# Mutating a minibinder against Cas2

The target was the CRISPR-associated endoribonuclease Cas2 from Acetobacteraceae.

Target sequence: MKAEETRFLWLIIFFDLPVRTKIQRRQAAQFRNFLRDDGFIMLQYSVYVRVGRGQDSLDKHLRRVRTALPKEGSVRALQVTDKQYGRMEIMLGLAKKTEGIGTKQMVLL

Starting binder: SNKNSKEELITLLKMAISFAKKQMKDNKVKNKKYEKILKEAEEIYKRAEAGEDVSKEEIIQAILKVIYVMVEIANMQ

Structure prediction before any mutation:
């Protein structure tokens, strides 16, 4: 079997939305609220992340993001494996030392 | 496997570097380790844009390292 056994994937949403007018700021805030309500966690104002169980889960949430796209700006998505995401934390040594098992996903909660 | 094309990944890397630099500037962060990470990410971006043999995995790792810098800066607040 060549299929990757990784069950968890990470969906990272990057966006660049205009915020010059009050209406634009409201629309950007509404999009951020949608992401939060759909289970995304803010890494910073324009970068949100969500874990998903398998490709079907990620595809579902990506479709939901498409239905909530703001009228202006750009929204981009990156899919990575749990191993790729977890390696980021370990290799950099920047997070609090995670002694013990499997705390990577909990660090972002 | 990653569904993003290499072109999309290169664009994302550039965007991530831009976000992190702005975040460092806005928060007046002076940290040699973070600056080194961003410089290395920029070199990967320049190599990829120049058509050098840079794998998707290398680009993804660069993006993730830059994201981690952004998270660390956010936690300093």
């Amino acid at each position: 079997m060549k299929a990757e056994e990784t069950r968890f994937l990470w969906l990272i949403i990057f966006f660049d939305l205009p915020v010059r007018t009050k209406i634009q700021r409201r629309q950007a805030a509404q999009f951020r609220n949608f992401l939060r309500d759909d289970g995304f966690i803010m890494l910073q104002y324009s970068v949100y992340v969500r874990v998903g169980r398998g490709q079907d889960s990620l595809d579902k949430h990506l479709r939901r993001v498409r239905t909530a796209l703001p009228k202006e700006g750009s929204v981009r998505a990156l899919q990575v494996t749990d191993k790729q995401y977890g390696r980021m934390e370990i290799m950099l040594g920047l997070a609090k030392k995670t002694e013990g098992i499997g705390t990577k996903q909990m660090v972002l909660l | 496997s990653n569904k993003n094309s290499k072109e999309e990944l290169i664009t994302l890397l550039k965007m991530a570097i831009s976000f992190a630099k702005k975040q460092m500037k806005d928060n007046k962060v002076k940290n040699k380790k973070y600056e080194k990470i961003l410089k290395e990410a920029e070199e990967i971006y320049k190599r990829a844009e120049a058509g050098e043999d840079v794998s998707k995995e290398e680009i993804i790792q660069a993006i993730l390292k830059v994201i981690y810098v952004m998270v660390e800066i956010a936690n300093m607040q």

All structures and binding outcomes here were computational predictions, and none was tested by experiment.

## Position 19 and the face of helix 3

In step 1, Phe19Gln in the binder's helix 1 left it a weaker binder by prediction. Phe19 had packed against target Ser46 and Val47, whereas glutamine formed hydrogen bonds to Ser46 and the backbone of target Phe15. These apparently did not repay the loss of the ring's packing. The starting design remained the parent, the design on which the next mutations were made.

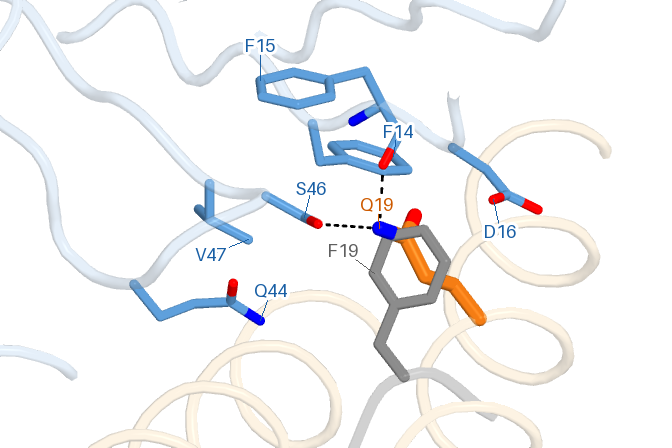
Phe19Gln near target Phe15, Ser46 and Val47, with the old side chain gray, the new one orange and target residues blue. In every panel, a dashed line is a polar contact in that particular model; the text goes by what most predictions agree on, which may be fewer bonds.

Step 2 combined Glu57Ile and Gln61Phe in helix 3, and was predicted to render the binder far less potent than the parent. Glu57 had made a hydrogen bond to target Gln84 and a salt bridge to target Arg87, residues that Gln61 only grazed. Isoleucine could supply neither bond, but the variant could not be placed reliably on the target, and either mutation might have been responsible.

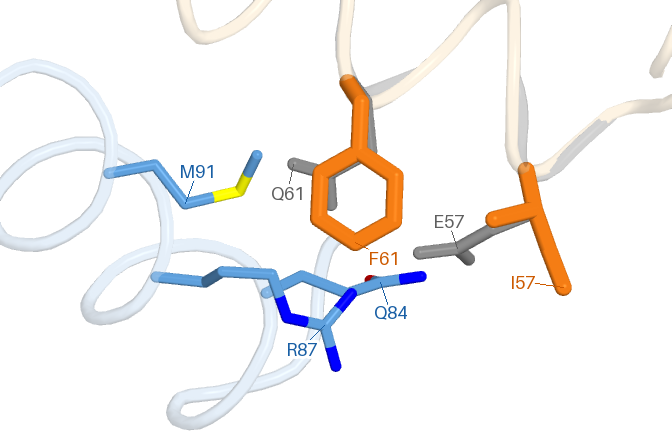
Glu57Ile and Gln61Phe, laid onto the parent's pose beside target Gln84, Arg87 and Met91.

In step 3, scoring Tyr34Ile with Leu64Ile suggested essentially unchanged binding. Position 34, in helix 2, made no lasting target contact with either side chain. In helix 3, Leu64 had packed against target Gln84 and Met88, and isoleucine kept only Gln84. The similar hydrophobic side chain seemed tolerable, but the parent was retained.

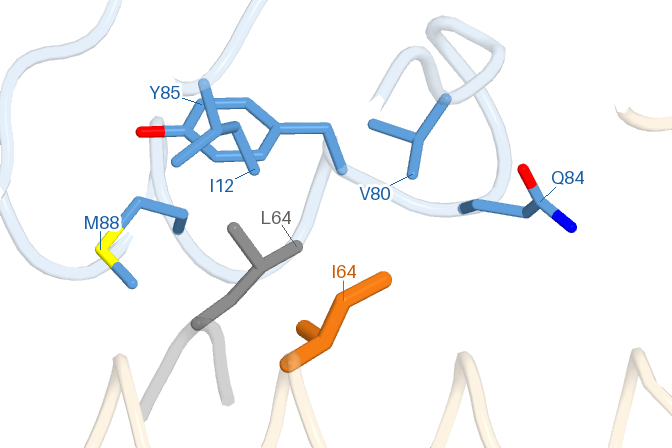
Leu64Ile near target Val80, Gln84 and Met88.

Scoring of Glu57His with Glu72Leu, in step 4, placed the variant far below the parent, and no dependable binding pose emerged. Glu72, farther along helix 3, had made no stable target contact. Histidine lacked the negative charge that paired Glu57 with target Arg87, a plausible cause, although the mutations were not separated.

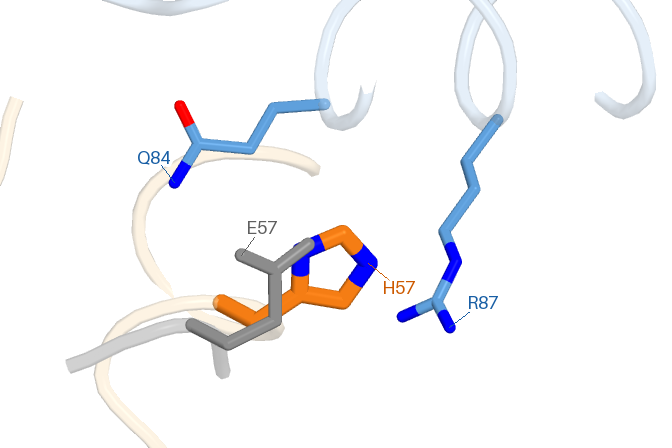
Glu57His beside target Gln84 and Arg87.

## Helix 1 and its partners in helix 3

Much weaker binding was computed for Met15Asn in step 5. Met15, in helix 1, had lain across the target's strand residues Phe14, Phe15 and Asp16, whereas asparagine merely brushed target Arg76. The short, polar side chain probably could not replace the long, flexible, nonpolar one.

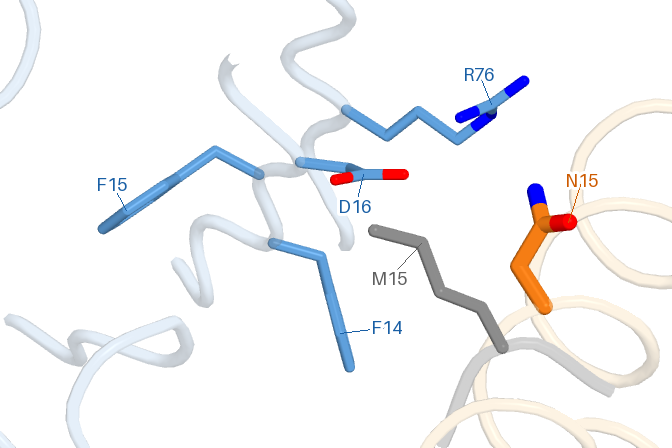
Met15Asn near target Phe14, Phe15, Asp16 and Arg76.

With Ala16Leu installed in step 6, the binder was expected to prove far inferior. Ala16, next along helix 1, had only lightly touched target Phe14, and the leucine variant had no trustworthy pose. A light contact need not mean spare room, and leucine may have crowded either the target's ring or the binder's own helices.

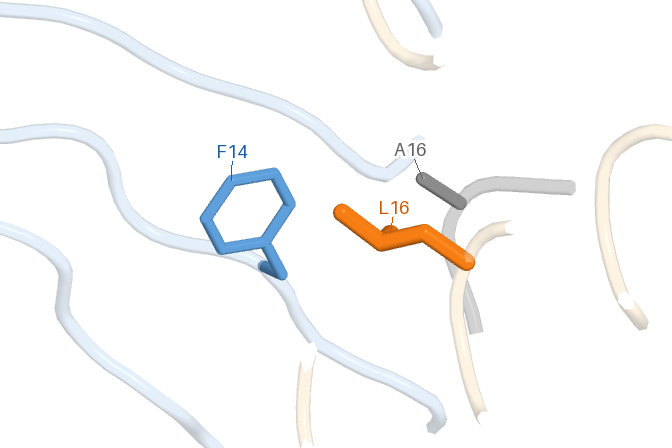
Ala16Leu beside target Phe14.

In step 7, Phe19Gln together with Gln61Met left the design a stronger binder by prediction, and it became the parent. Gln19 again traded the ring's packing for a hydrogen bond to the backbone of target Phe15. Met61 packed against target Gln84 and Arg87, which glutamine had scarcely reached, while binder Gln23 gained hydrogen bonds to target Gln44 and Ser46. Because Phe19Gln alone had been unfavorable, the gain pointed to Met61, at least in this pairing.

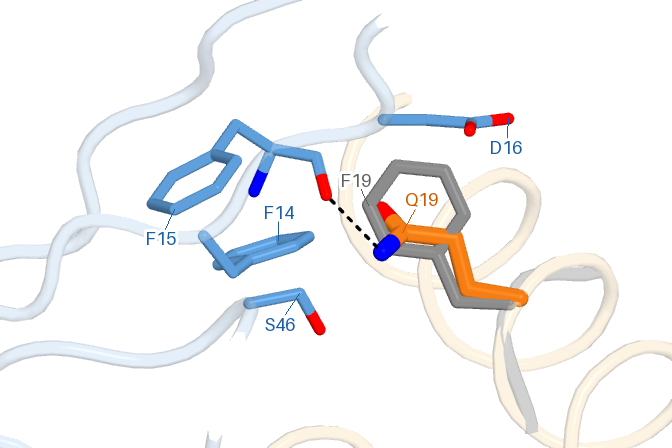
Phe19Gln near target Phe15 and Ser46, with the old binder laid onto the new pose.

Step 8 introduced Lys3Ala, Leu64Gln and Met70Thr, which were predicted to render the binder much less potent than the parent. Lys3, in the N-terminal loop, had only grazed target Gln79, but Leu64 had packed against target Val80, Gln84 and Met88, and Met70 in helix 3 had made a backbone hydrogen bond to target Gln44. The binder now adopted a different pose, with Gln64 against target Phe8 and Val51 and Thr70 against target Arg36. A polar amide may have suited the greasy site of Leu64 poorly, though no single mutation could be blamed.

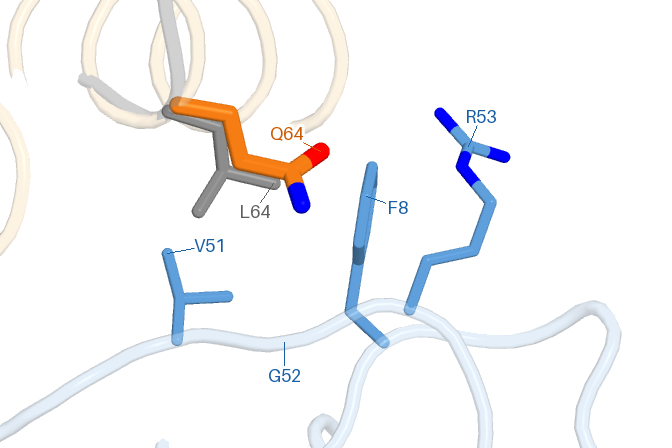
Leu64Gln near target Phe8 and Val51, with the old binder laid onto the new pose.

In step 9, scoring Leu12Ile, Ile44Thr and Ile67Val suggested better binding, and all three were carried forward. In helix 1, binder Ile12 kept the leucine's contacts with target Phe14 and Arg76 but lost Leu78. In helix 3, Val67 still packed against target Ile12 and exchanged target Met88 for Phe14. Binder position 44, in helix 2, remained off the interface. Binder Tyr68 moved from target Met91 to Met88 and Leu94, while binder Gln23 lost its hydrogen bonds. The hydrophobic surfaces may have fitted more closely, but the credit belonged to the set.

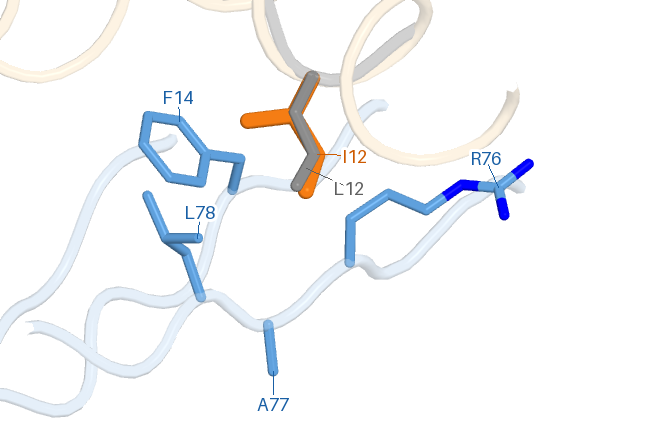
Leu12Ile near target Phe14, Arg76 and Leu78, with the old binder laid onto the new pose.

## Helix 3 along the target's strands and helices

Scoring of Ile63Leu, in step 10, placed it far below the parent. Ile63 had packed against target Leu78, and leucine reached target Phe14 as well. However, binder Leu64 lost target Val80, and binder Tyr68 shifted from target Met88 and Leu94 back to Met91. Moving the side chain's branch point may have disturbed the seating of the helix, although the contacts did not explain so large a drop.

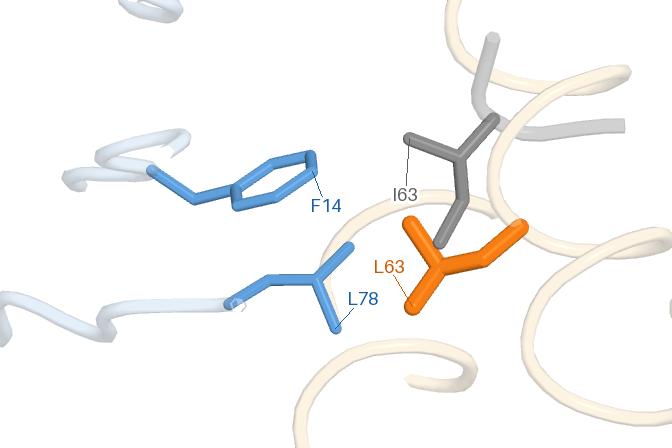
Ile63Leu beside target Phe14 and Leu78.

Weaker binding was computed for Lys65Glu in step 11. Lys65 had packed against target Met91 and Leu92, whereas glutamate kept only Met91, and binder Tyr68 shifted as in the preceding step. Lysine had probably served through its long hydrocarbon stem, which the shorter, negatively charged glutamate could not match.

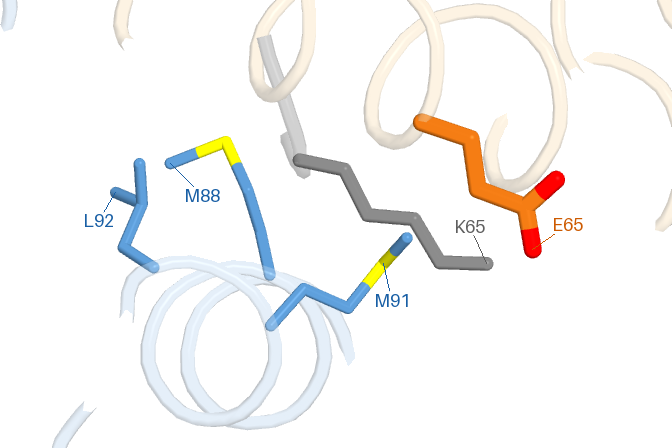
Lys65Glu near target Met88, Met91 and Leu92.

With Leu64Met, Tyr68Phe and Ala74Val installed in step 12, the binder was expected to prove about equivalent, and the parent stayed. Met64 kept target Val80 and Met88 while exchanging Gln84 for Tyr85. Phe68 preserved the tyrosine's packing against target Met88, Leu92 and Leu94, suggesting that the ring mattered more than the hydroxyl. Val74 packed against target Leu43, which alanine had hardly reached, but the set brought no net gain.

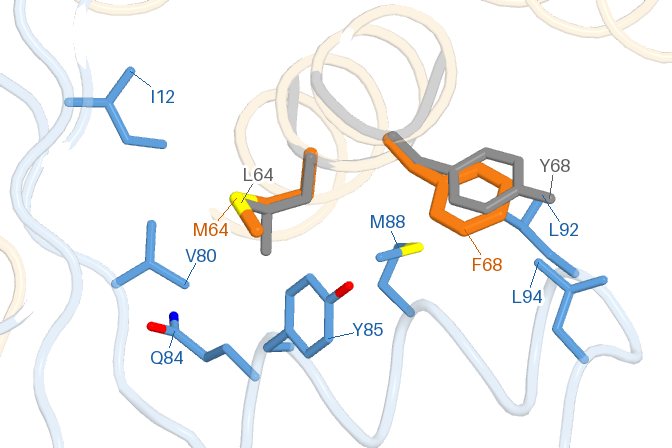
Leu64Met and Tyr68Phe near target Val80, Tyr85, Met88, Leu92 and Leu94.

In step 13, Lys3Gly with Glu57Gln left the design a far weaker binder by prediction. In this parent, Lys3 had formed a salt bridge with target Asp59, and Glu57 another with target Arg87. Both disappeared, the pose shifted, and binder Met61 and Leu64 lost target Gln84 and Val80, respectively. The charge pairs may have held the binder in register. Every replacement of Glu57 had now fared badly, though always alongside a second mutation.

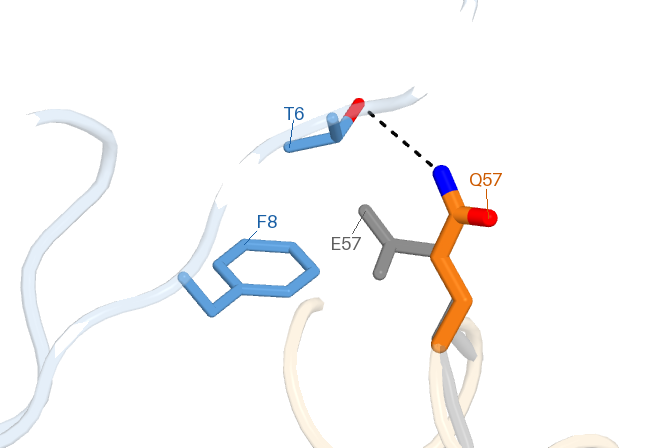
Glu57Gln near target Thr6 and Phe8, with the old binder laid onto the new pose.

## Helix 1 and the far end of helix 3

Step 14 paired Met15Arg with Lys65Tyr and was predicted to render the binder far less potent than the parent, with no reliable pose. Met15 had covered target Phe14, Phe15 and Asp16, and Lys65 had rested on target Met91 and Leu92. Arginine offered length but brought a charge close to target Arg76. Like asparagine, it may have been too polar for this site, although the bulky Tyr65 could also have contributed.

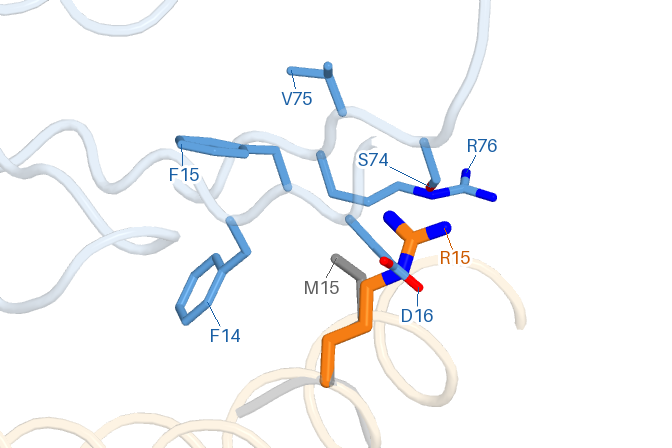
Met15Arg, laid onto the parent's pose near target Phe14, Asp16 and Arg76.

In step 15, scoring Gln19Phe, Gln23Leu and Met61Glu suggested little change in binding, so the parent was kept. Phe19 gave up hydrogen bonds to target Phe15 and Gln44 for broad packing on target Phe14, Phe15, Asp16, Ser46 and Val47. Leu23 packed against target Gln44 as glutamine had. Glu61 replaced methionine's packing on target Gln84, Arg87, Met88 and Met91 with a salt bridge to Arg87. Gains and losses may have cancelled.

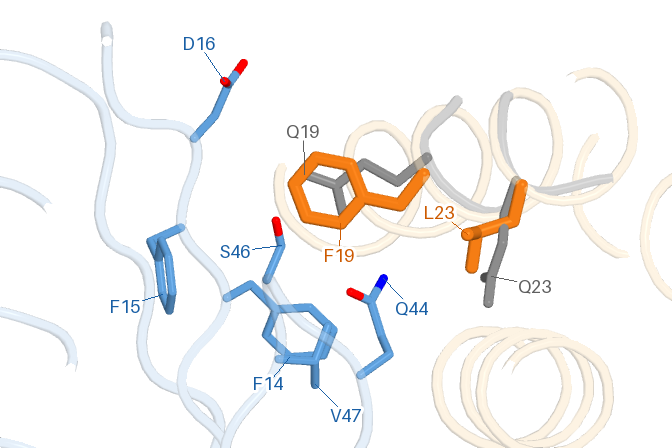
Gln19Phe and Gln23Leu near target Phe15, Gln44, Ser46 and Val47, with the old binder laid onto the new pose.

Scoring of Asn27Ala, in step 16, placed it above the parent, and the mutation was adopted. Neither side chain made a persistent target contact, so the interface offered no explanation. Alanine favors helices more than asparagine does and may have steadied helix 1.

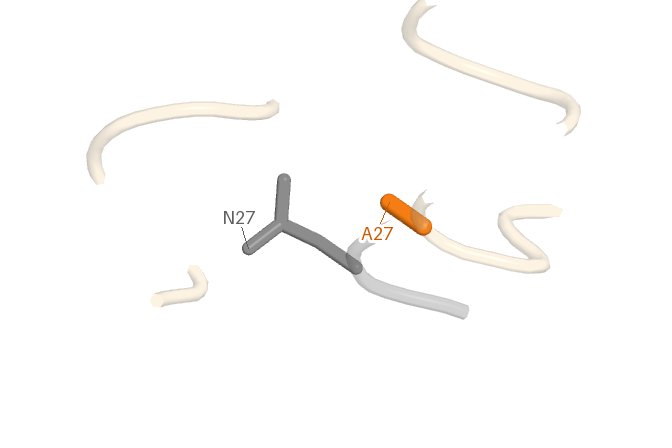
Asn27Ala, with no target residue close enough to be drawn.

Roughly unaltered binding was computed for Met70Ser with Val71Phe in step 17, and neither was kept. Met70 had packed against target Val47, whereas serine only skimmed target Leu43 and Gln44. Phe71 retained the valine's contact with target Leu43 but lost Leu108. New contacts from helix 1, including a hydrogen bond from binder Gln23 to the backbone of target Leu43, may have compensated.

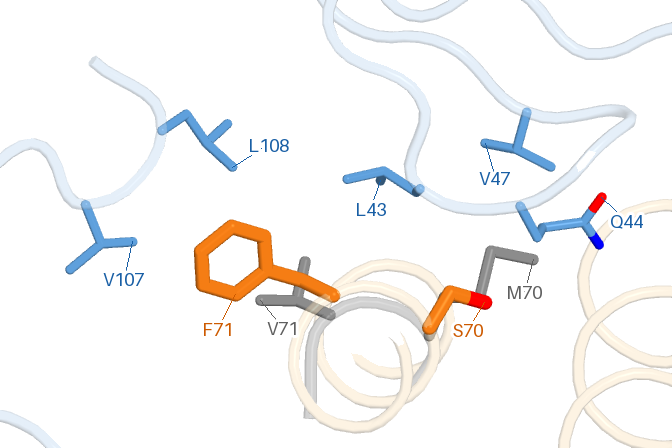
Met70Ser and Val71Phe near target Leu43, Gln44, Val47 and Leu108.

## The interface as a whole

The best design came from step 16 and carried Leu12Ile, Phe19Gln, Asn27Ala, Ile44Thr, Gln61Met and Ile67Val. It was predicted to bind far better than the starting design, through a confidently modelled interface.

Final binder: SNKNSKEELITILKMAISQAKKQMKDAKVKNKKYEKILKEAEETYKRAEAGEDVSKEEIIMAILKVVYVMVEIANMQ

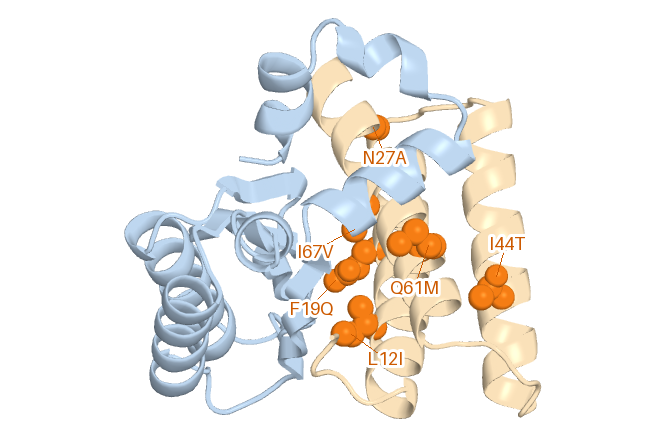
The final complex, with the target pale blue, the binder pale orange and side chains that differ from the start as orange spheres.

The predictions favored a closely fitted hydrophobic surface around target Phe14, supplied by binder Ile12, Met15, Ala16, Ile63 and Val67. Position 15 appeared to need a long nonpolar side chain, position 16 a small one, and position 63 isoleucine rather than leucine. Position 19 could offer either hydrogen bonds or aromatic packing, depending on the accompanying mutations.

Along the target's helical surface from Gln84 to Leu94, the predictions favored methionine at binder position 61, although glutamate was tolerated in one combination. They also favored a hydrophobic side chain at 64, lysine's long stem at 65 and an aromatic ring at 68. Binder Glu57 and Lys3 supplied charges complementary to target Arg87 and Asp59, while the end of helix 3 seemed more permissive.

The changes to avoid, by prediction, were a polar residue at binder position 15, added bulk at 16, leucine at 63 and glutamate at 65. On the less certain evidence of combined mutations, so were glutamine at 64 and removal of the charges at 3 and 57.